The surface that this binder covered was helical, and it lay on an ABM domain-containing protein from Bacillales. One stretch offered acidic side chains mixed with hydrophobic ones, while another offered lysines and an arginine near a proline. The binder was an antibody Fv. All structures and binding outcomes here were computational estimates, and none was measured.

Target sequence: MSQFSLFGKFTVEEENRDLLADILLEAAESMKEQEACEVYIVSVSESEADAVYVYETWRDEEAHQASLSLEVTQKLISRAKPIITGMERIQSLKTLGGKGV

Starting binder: VH: DVQLQESGPSLVKPSQTLSLTCSVTGDSKISGPWSWIRKFPGNRLEYMGFVLLRGAAYYNPSLKSRISITRDTSKNQYYLDLNSVTTEDTATYYCANILEDYWGQGTLVTVSA VL: DIVLTQSPATLSVTPGNSVSLSCRASQSVDDDLHWYQQKSHESPRLLIKYADELQSGIPSRFSGSGSGTDFTLSINSVETEDFGMYFCQQINSLPYTFGGGTKLEIK

The predicted pose of the binder on its target:
């Protein structure tokens, strides 16, 4: 019943933040073809020149787990690996509802 | 079927800017990176850089001050500009999407007075 | 930059025999190592991705092995269509780099 959400952070060298943001936004565009993905939002903070944030909402945790095998996810990983310096899952969330979901 | 085709001059004079176009045709979900790679005489390959669909680009540090890779998404075209060329820039230039294994046929560019 | 050293520079083989081509990296590239074939006047063709994954449409006589710094491309029972240049490429770190190539020629 409840949706599954993730909030994560990727770190890069400052010169590579725009590259990572573009890589993630291309993945976000591809998610329009994934019915199980309800939200996929890429964000940066003006106060953190070395970070890109992603907020995702999936129909359930199993759908998110299955997404890790998708070609778009595999391509995201291969493109991001050479430039990321770290990644963190800030929180996994049970999404109860709201505007936009 | 996705196809990549390089176009541009085959002869460029030293100190000029080498400008090449990669035209992409065919139905594709391919998002990039769209790369330029060159092969020198003697079979040495060099990765020059890439541009992503939204415009962010990476340049090999060996070329950083001389190279620009851009795109025009309305034309599905990707561009290489390499300024201040010398005879050492004589090579066959390829556009490619190496993650999807799409390569153009390559275009030989000779830099000569 | 990560340097990829390929050996031998030239390898002569009689069709039907098997060969191995070496690629050595100056530092670990994990399994982020690809193998390409390039014939005269053609663009490169991907044979093996991620050290050991055979690309769709490539004959099963091609195989790859290795990880870290030492990688091998093997061709079992070489056919006349296999002659040409073979390059390894790492995609572990930017800039991506290629090896100097091995020329496979028919004896």
């Amino acid at each position: 019943m409840s949706q599954f959400s993730l909030f994560g952070k990727f770190t890069v060298e400052e010169e590579n933040r725009d590259l990572l943001a573009d890589i993630l936004l291309e993945a976000a565009e591809s998610m329009k073809e994934q019915e199980a993905c309800e939200v996929y939002i890429v964000s940066v903070s003006e106060s953190e020149a070395d970070a890109v944030y992603v907020y995702e909402t999936w129909r359930d945790e199993e759908a998110h787990q299955a997404s890790l095998s998708l070609e778009v996810t595999q391509k995201l990983i291969s493109r991001a690996k050479p430039i990321i310096t770290g990644m963190e899952r800030i929180q996994s969330l049970k999404t109860l509802g709201g505007k936009g979901v | 079927d996705v196809q990549l085709q390089e176009s541009g001059p085959s002869l460029v004079k030293p100190s000029q800017t080498l400008s090449l176009t990669c035209s992409v045709t065919g139905d594709s979900k391919i998002s990039g990176p769209w790369s330029w790679i060159r092969k020198f005489p003697g079979n040495r390959l060099e990765y020059m850089g890439f541009v992503l669909l939204r415009g962010a680009a990476y340049y090999n540090p060996s070329l950083k001050s001389r190279i620009s890779i851009t795109r025009d998404t309305s034309k599905n075209q990707y561009y290489l500009d390499l300024n201040s060329v010398t005879t050492e820039d004589t090579a066959t230039y390829y556009c490619a999407n190496i993650l999807e294994d799409y390569w153009g046929q390559g275009t030989l560019v000779t830099v000569s007075a | 930059d990560i340097v990829l050293t390929q050996s031998p520079a030239t390898l002569s083989v009689t069709p039907g025999n098997s060969v191995s081509l070496s690629c050595r990296a100056s530092q670990s590239v994990d399994d982020d190592l690809h193998w390409y074939q390039q014939k005269s006047h053609e663009s490169p063709r991907l044979l093996i991705k991620y050290a050991d994954e055979l690309q769709s449409g490539i004959p099963s006589r091609f195989s790859g092995s290795g990880s870290g710094t030492d990688f091998t491309l093997s061709i079992n029972s070489v056919e006349t269509e296999d002659f040409g240049m073979y390059f390894c490429q790492q995609i572990n770190s930017l800039p991506y780099t290629f090896g100097g190539g091995t020329k496979l020629e028919i004896k």

Heavy-chain residues carry the prefix H:, light-chain residues carry L:, and target residues have none. Numbering runs sequentially along each chain and follows no antibody scheme.

In the starting model, CDR-H2 lay over L19, D22, I23, L25 and E26, while CDR-H1 reached E33 and R79. CDR-H3 met K75 and R79, and the light chain covered K81 and P82. Each design was made from the best so far, the incumbent, and compared with it.

When L:D32N was introduced into the starting binder, predicted binding declined sharply. The CDR-L1 aspartate had lain against K81 and formed a salt bridge with it. Asparagine has nearly the same shape but no charge, and the variant could not be placed reliably on the target. The negative charge was probably what mattered, and the aspartate stayed.

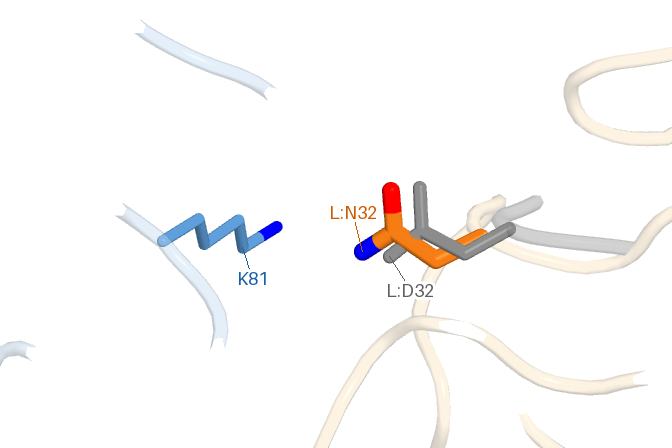
L:D32N beside K81, with the old side chain in gray, the new one in orange and the target in blue, as in all the close-ups. Dashes in these pictures mark polar contacts in a single prediction; the text goes by what most predictions agree on, which may be fewer bonds.

The H:P33Q variant was predicted to gain a great deal of affinity. Proline in CDR-H1 had rested against R79 but had no polar side chain to offer. Glutamine kept that contact and added a hydrogen bond, a natural role for an amide beside an arginine. Bonds also appeared from the H:G32 backbone to E26 and from L:Y50 to S78, so removing the rigid proline may have helped the interface settle more widely. This design became the incumbent.

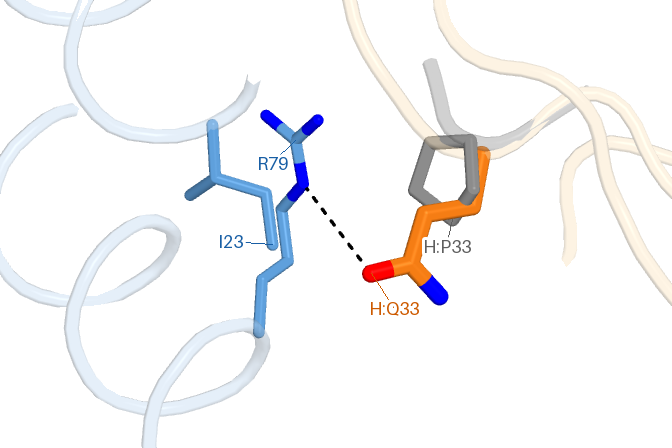
H:P33Q with target residues I23 and R79.

For H:G32N, the computed call was improved binding. Glycine had reached E26 only through its backbone. Asparagine preserved that bond, lay against the glutamate and added a side-chain hydrogen bond, which plausibly explained the gain. Nearby, H:K29 paired with E33, H:S31 shifted from E26 to R79, and H:L53 lost a backbone bond to E26. The mutation was carried forward.

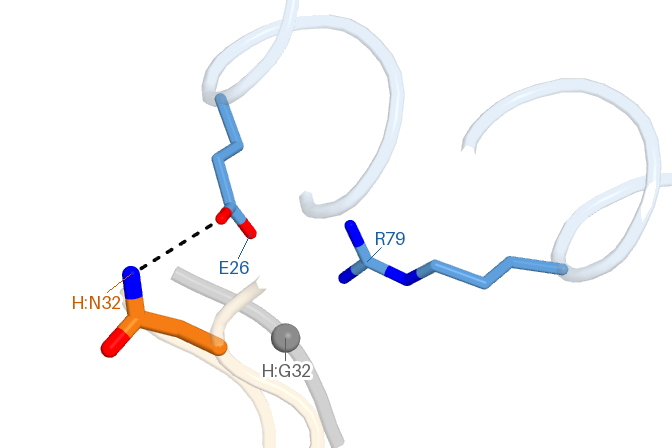
H:G32N with target residues E26 and R79.

The L:L94Y variant was expected to bind far less tightly than the incumbent. The CDR-L3 leucine had sat on P82. Tyrosine covered both P82 and I83 and bonded to the R79 backbone, and H:N32 also gained a bond to R79. However, H:K29 lost E33 and H:S31 lost R79. The larger ring may have shifted the binder at the expense of CDR-H1, and it was not kept.

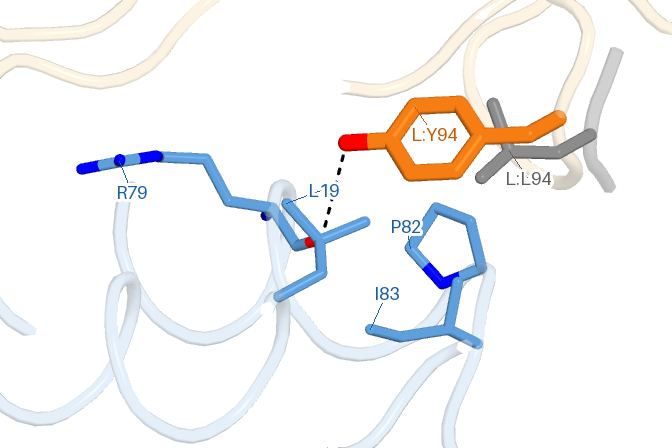
L:L94Y with target residues L19, R79, P82 and I83.

Carrying H:L53K/L:I91V, the modelled complex appeared less stable. In CDR-H2, leucine had rested on E26, whereas lysine only grazed it and formed no salt bridge despite the opposite charge. In CDR-L3, isoleucine had brushed S78 and P82, and valine brushed only P82. Although L:L94 and L:Y96 gained contacts with I83 and P82 respectively, H:R54 and H:G55 lost backbone bonds to D22, and H:N32 fitted less closely against E26. Neither mutation could be blamed alone, and both were dropped.

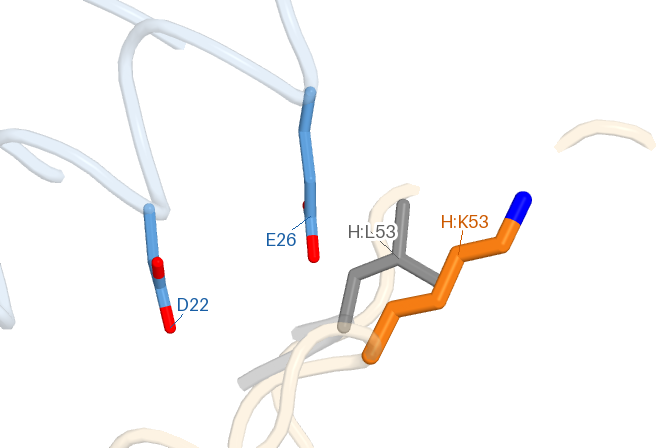
H:L53K with target residues D22 and E26.

With H:Y58H, the predicted hold on the target was about the same. Histidine lay against L19 as the CDR-H2 tyrosine had, and the H:L53 backbone gained a bond to D22. A smaller aromatic ring seemed sufficient, but it brought no clear advantage, so tyrosine remained.

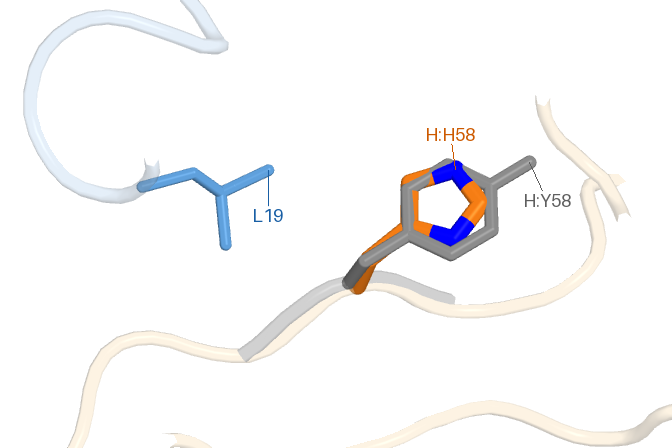
H:Y58H beside target residue L19.

When H:R54D was introduced, computed binding fell steeply. The CDR-H2 arginine had stretched along D22 and L25, with its backbone bonded to D22. The variant yielded no trustworthy binding geometry. A short, negative side chain would be expected to cover L25 poorly and to be repelled by D22, and the incumbent stood.

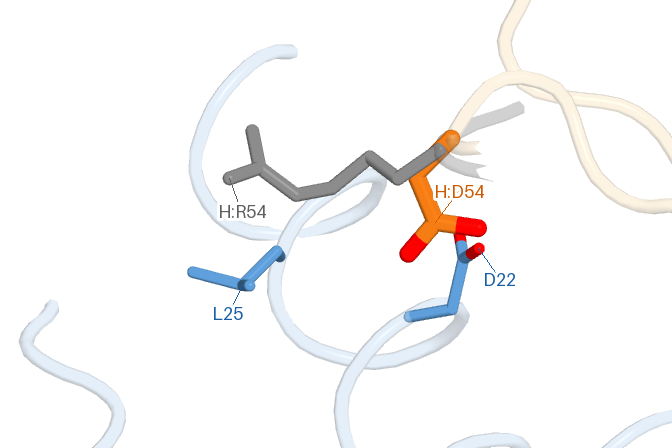
H:R54D laid onto the earlier design's pose, with target residues D22 and L25.

The H:E100L variant was predicted to lose much of its affinity. The CDR-H3 glutamate had lain against K75 in a salt bridge, while leucine found no lasting contact with the target. CDR-H1 also lost its contacts from H:K29 to E33 and from H:S31 to R79. The charge pair apparently helped to seat the heavy chain, and leucine was rejected.

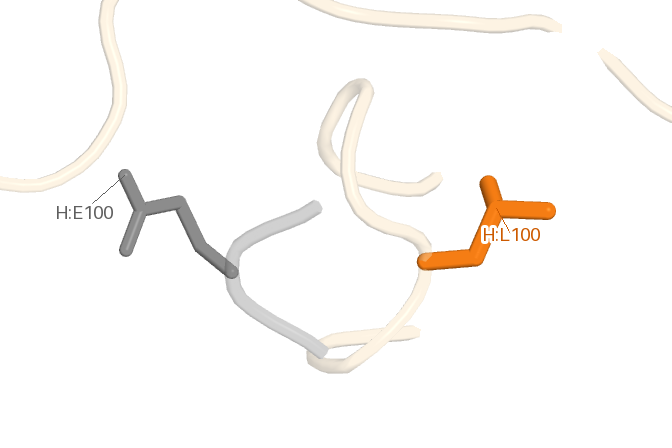
H:E100L with the old binder laid onto the new pose, where no target residue is close enough to be drawn.

For H:L99F/H:E100D, the computed call was stronger binding. Leucine had touched R79, and the broader phenylalanine spanned both S78 and R79. Aspartate gave up the glutamate's close packing against K75 but preserved the salt bridge. The H:L53 backbone also bonded to D22, and L:Y96 settled against P82. Wider coverage with the charge retained was a plausible explanation, although neither mutation was tested alone. Both joined the incumbent.

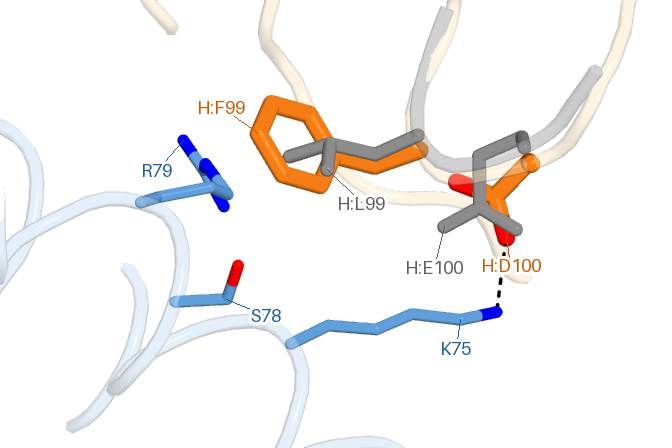
H:L99F/H:E100D with target residues K75, S78 and R79.

The L:L94I variant was expected to bind about as tightly as the incumbent. Where leucine had sat on P82, isoleucine leaned on I83 and made a backbone-to-backbone hydrogen bond with P82. Taken with the tyrosine result, this suggested that the site suited a medium-sized aliphatic residue. Leucine was retained.

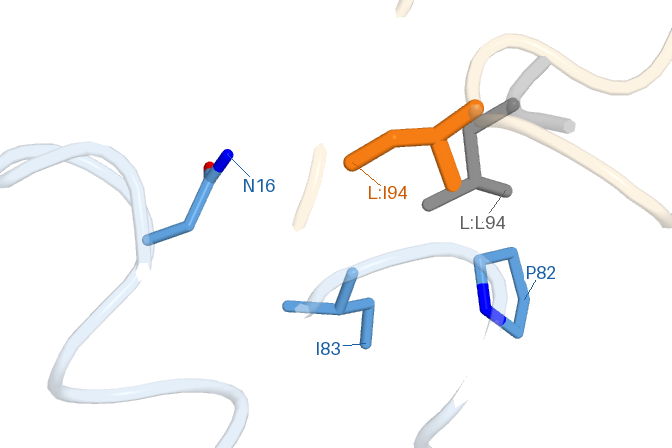
L:L94I with target residues N16, P82 and I83.

Carrying H:Y58I, the modelled complex appeared much less stable. Isoleucine still touched L19, as tyrosine had, so that contact alone did not explain the result. Elsewhere, H:L53 lost both its backbone bond to D22 and its contact with E26, and H:S31 lost R79. Since histidine had been tolerated, a flat ring may have supported the loop better than a branched chain. Tyrosine again stayed.

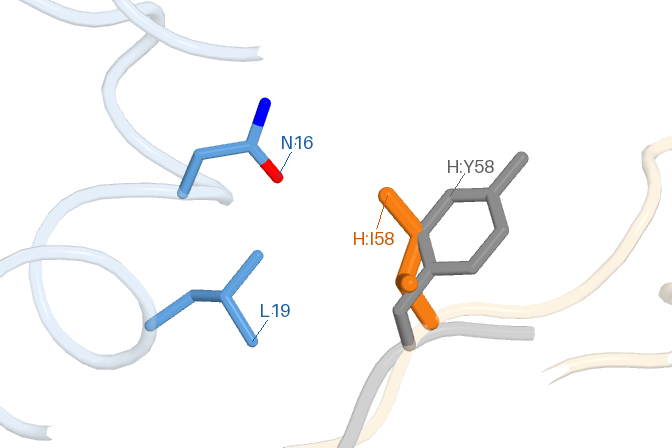
H:Y58I with target residues N16 and L19.

With H:I30P, the predicted hold on the target was essentially unchanged. Both isoleucine and proline made only glancing contact with E26, so this CDR-H1 side chain probably contributed little directly. The neighbouring H:K29 lost its salt bridge to E33 without evident cost. The mutation was not adopted.

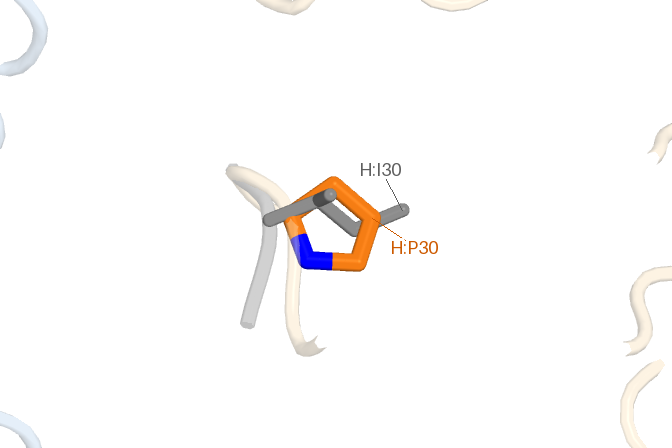
H:I30P, with no target residue close enough to be drawn.

When H:A56I was introduced, predicted binding declined. The CDR-H2 alanine had nestled against D18, L19 and D22, with its backbone bonded to D22. Isoleucine touched the same residues, but that bond disappeared, as did those from H:L53 and H:G55 to D22 and the contact between L:Y96 and P82. The added bulk probably held the loop away from the aspartate, and alanine was kept.

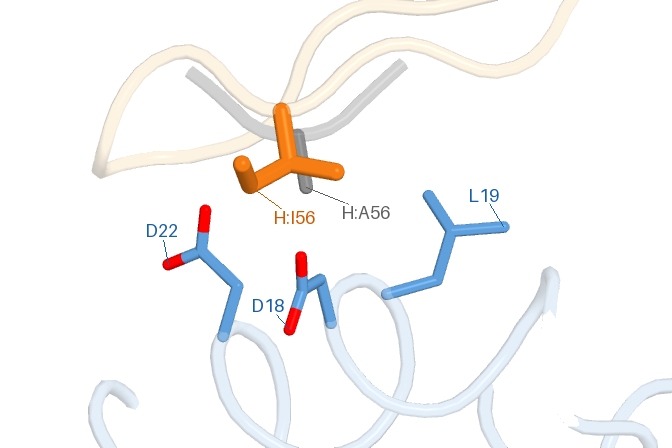
H:A56I with target residues D18, L19 and D22.

The H:R54M/L:N92D variant was predicted to keep roughly the incumbent's affinity. Methionine reproduced the arginine's contacts with D22 and L25, including the backbone bond. In CDR-L3, an asparagine that had skimmed K81 and P82 became an aspartate salt-bridged to K81. Unlike aspartate at H:54, a long neutral chain seemed acceptable, though a loss there could have been offset by the new charge pair. Neither mutation was carried forward.

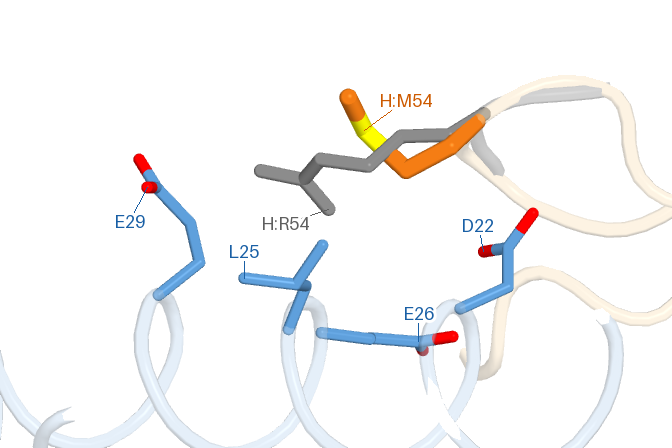
H:R54M with target residues D22, L25, E26 and E29.

For H:S31G/H:F50I, the computed call was greatly weakened binding. The CDR-H1 serine had rested against R79, and the CDR-H2 phenylalanine had only just reached L19. No dependable model of the complex emerged. Glycine may have loosened its loop, or losing the ring may have disturbed the antibody's own packing, but the two effects could not be separated. Both original residues stayed.

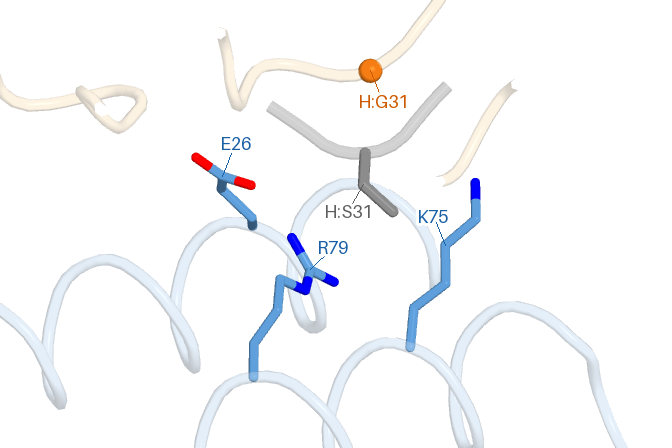
H:S31G with target residues E26, K75 and R79.

The best design overall therefore carried H:G32N/H:P33Q/H:L99F/H:E100D. Its interface was modelled with confidence, and it was predicted to bind far better than the starting binder.

Final binder: VH: DVQLQESGPSLVKPSQTLSLTCSVTGDSKISNQWSWIRKFPGNRLEYMGFVLLRGAAYYNPSLKSRISITRDTSKNQYYLDLNSVTTEDTATYYCANIFDDYWGQGTLVTVSA VL: DIVLTQSPATLSVTPGNSVSLSCRASQSVDDDLHWYQQKSHESPRLLIKYADELQSGIPSRFSGSGSGTDFTLSINSVETEDFGMYFCQQINSLPYTFGGGTKLEIK

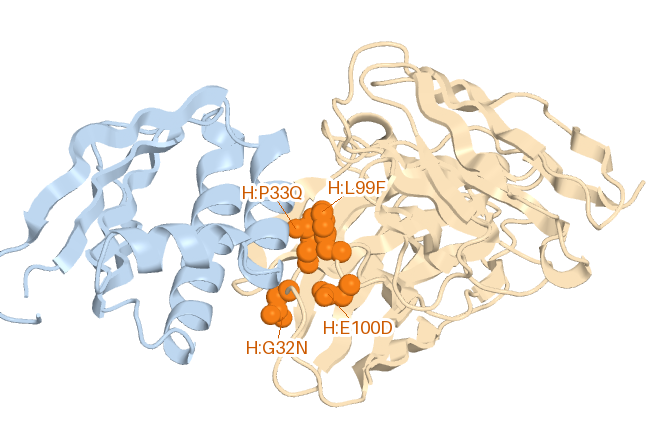
The whole final complex, with the target in pale blue, the binder in pale orange and the side chains that differ from the start as orange spheres.

On the basic stretch of this target, the predictions favored acidic partners for the lysines, at L:32 for K81 and at H:100 for K75. They also favored glutamine at H:33 to bond with R79 and, as part of a pair with H:D100, phenylalanine at H:99 over S78 and R79. Near P82, a medium-sized aliphatic residue suited L:94.

On the acidic stretch, they favored asparagine at H:32 against E26 and a CDR-H2 backbone close enough to bond with D22. That arrangement went with a small residue at H:56, a long chain at H:54 and an aromatic ring at H:58 against L19. The changes to avoid were neutralizing either acidic anchor, placing an acid at H:54, adding bulk at H:56 or L:94, and replacing the H:58 ring with a branched chain.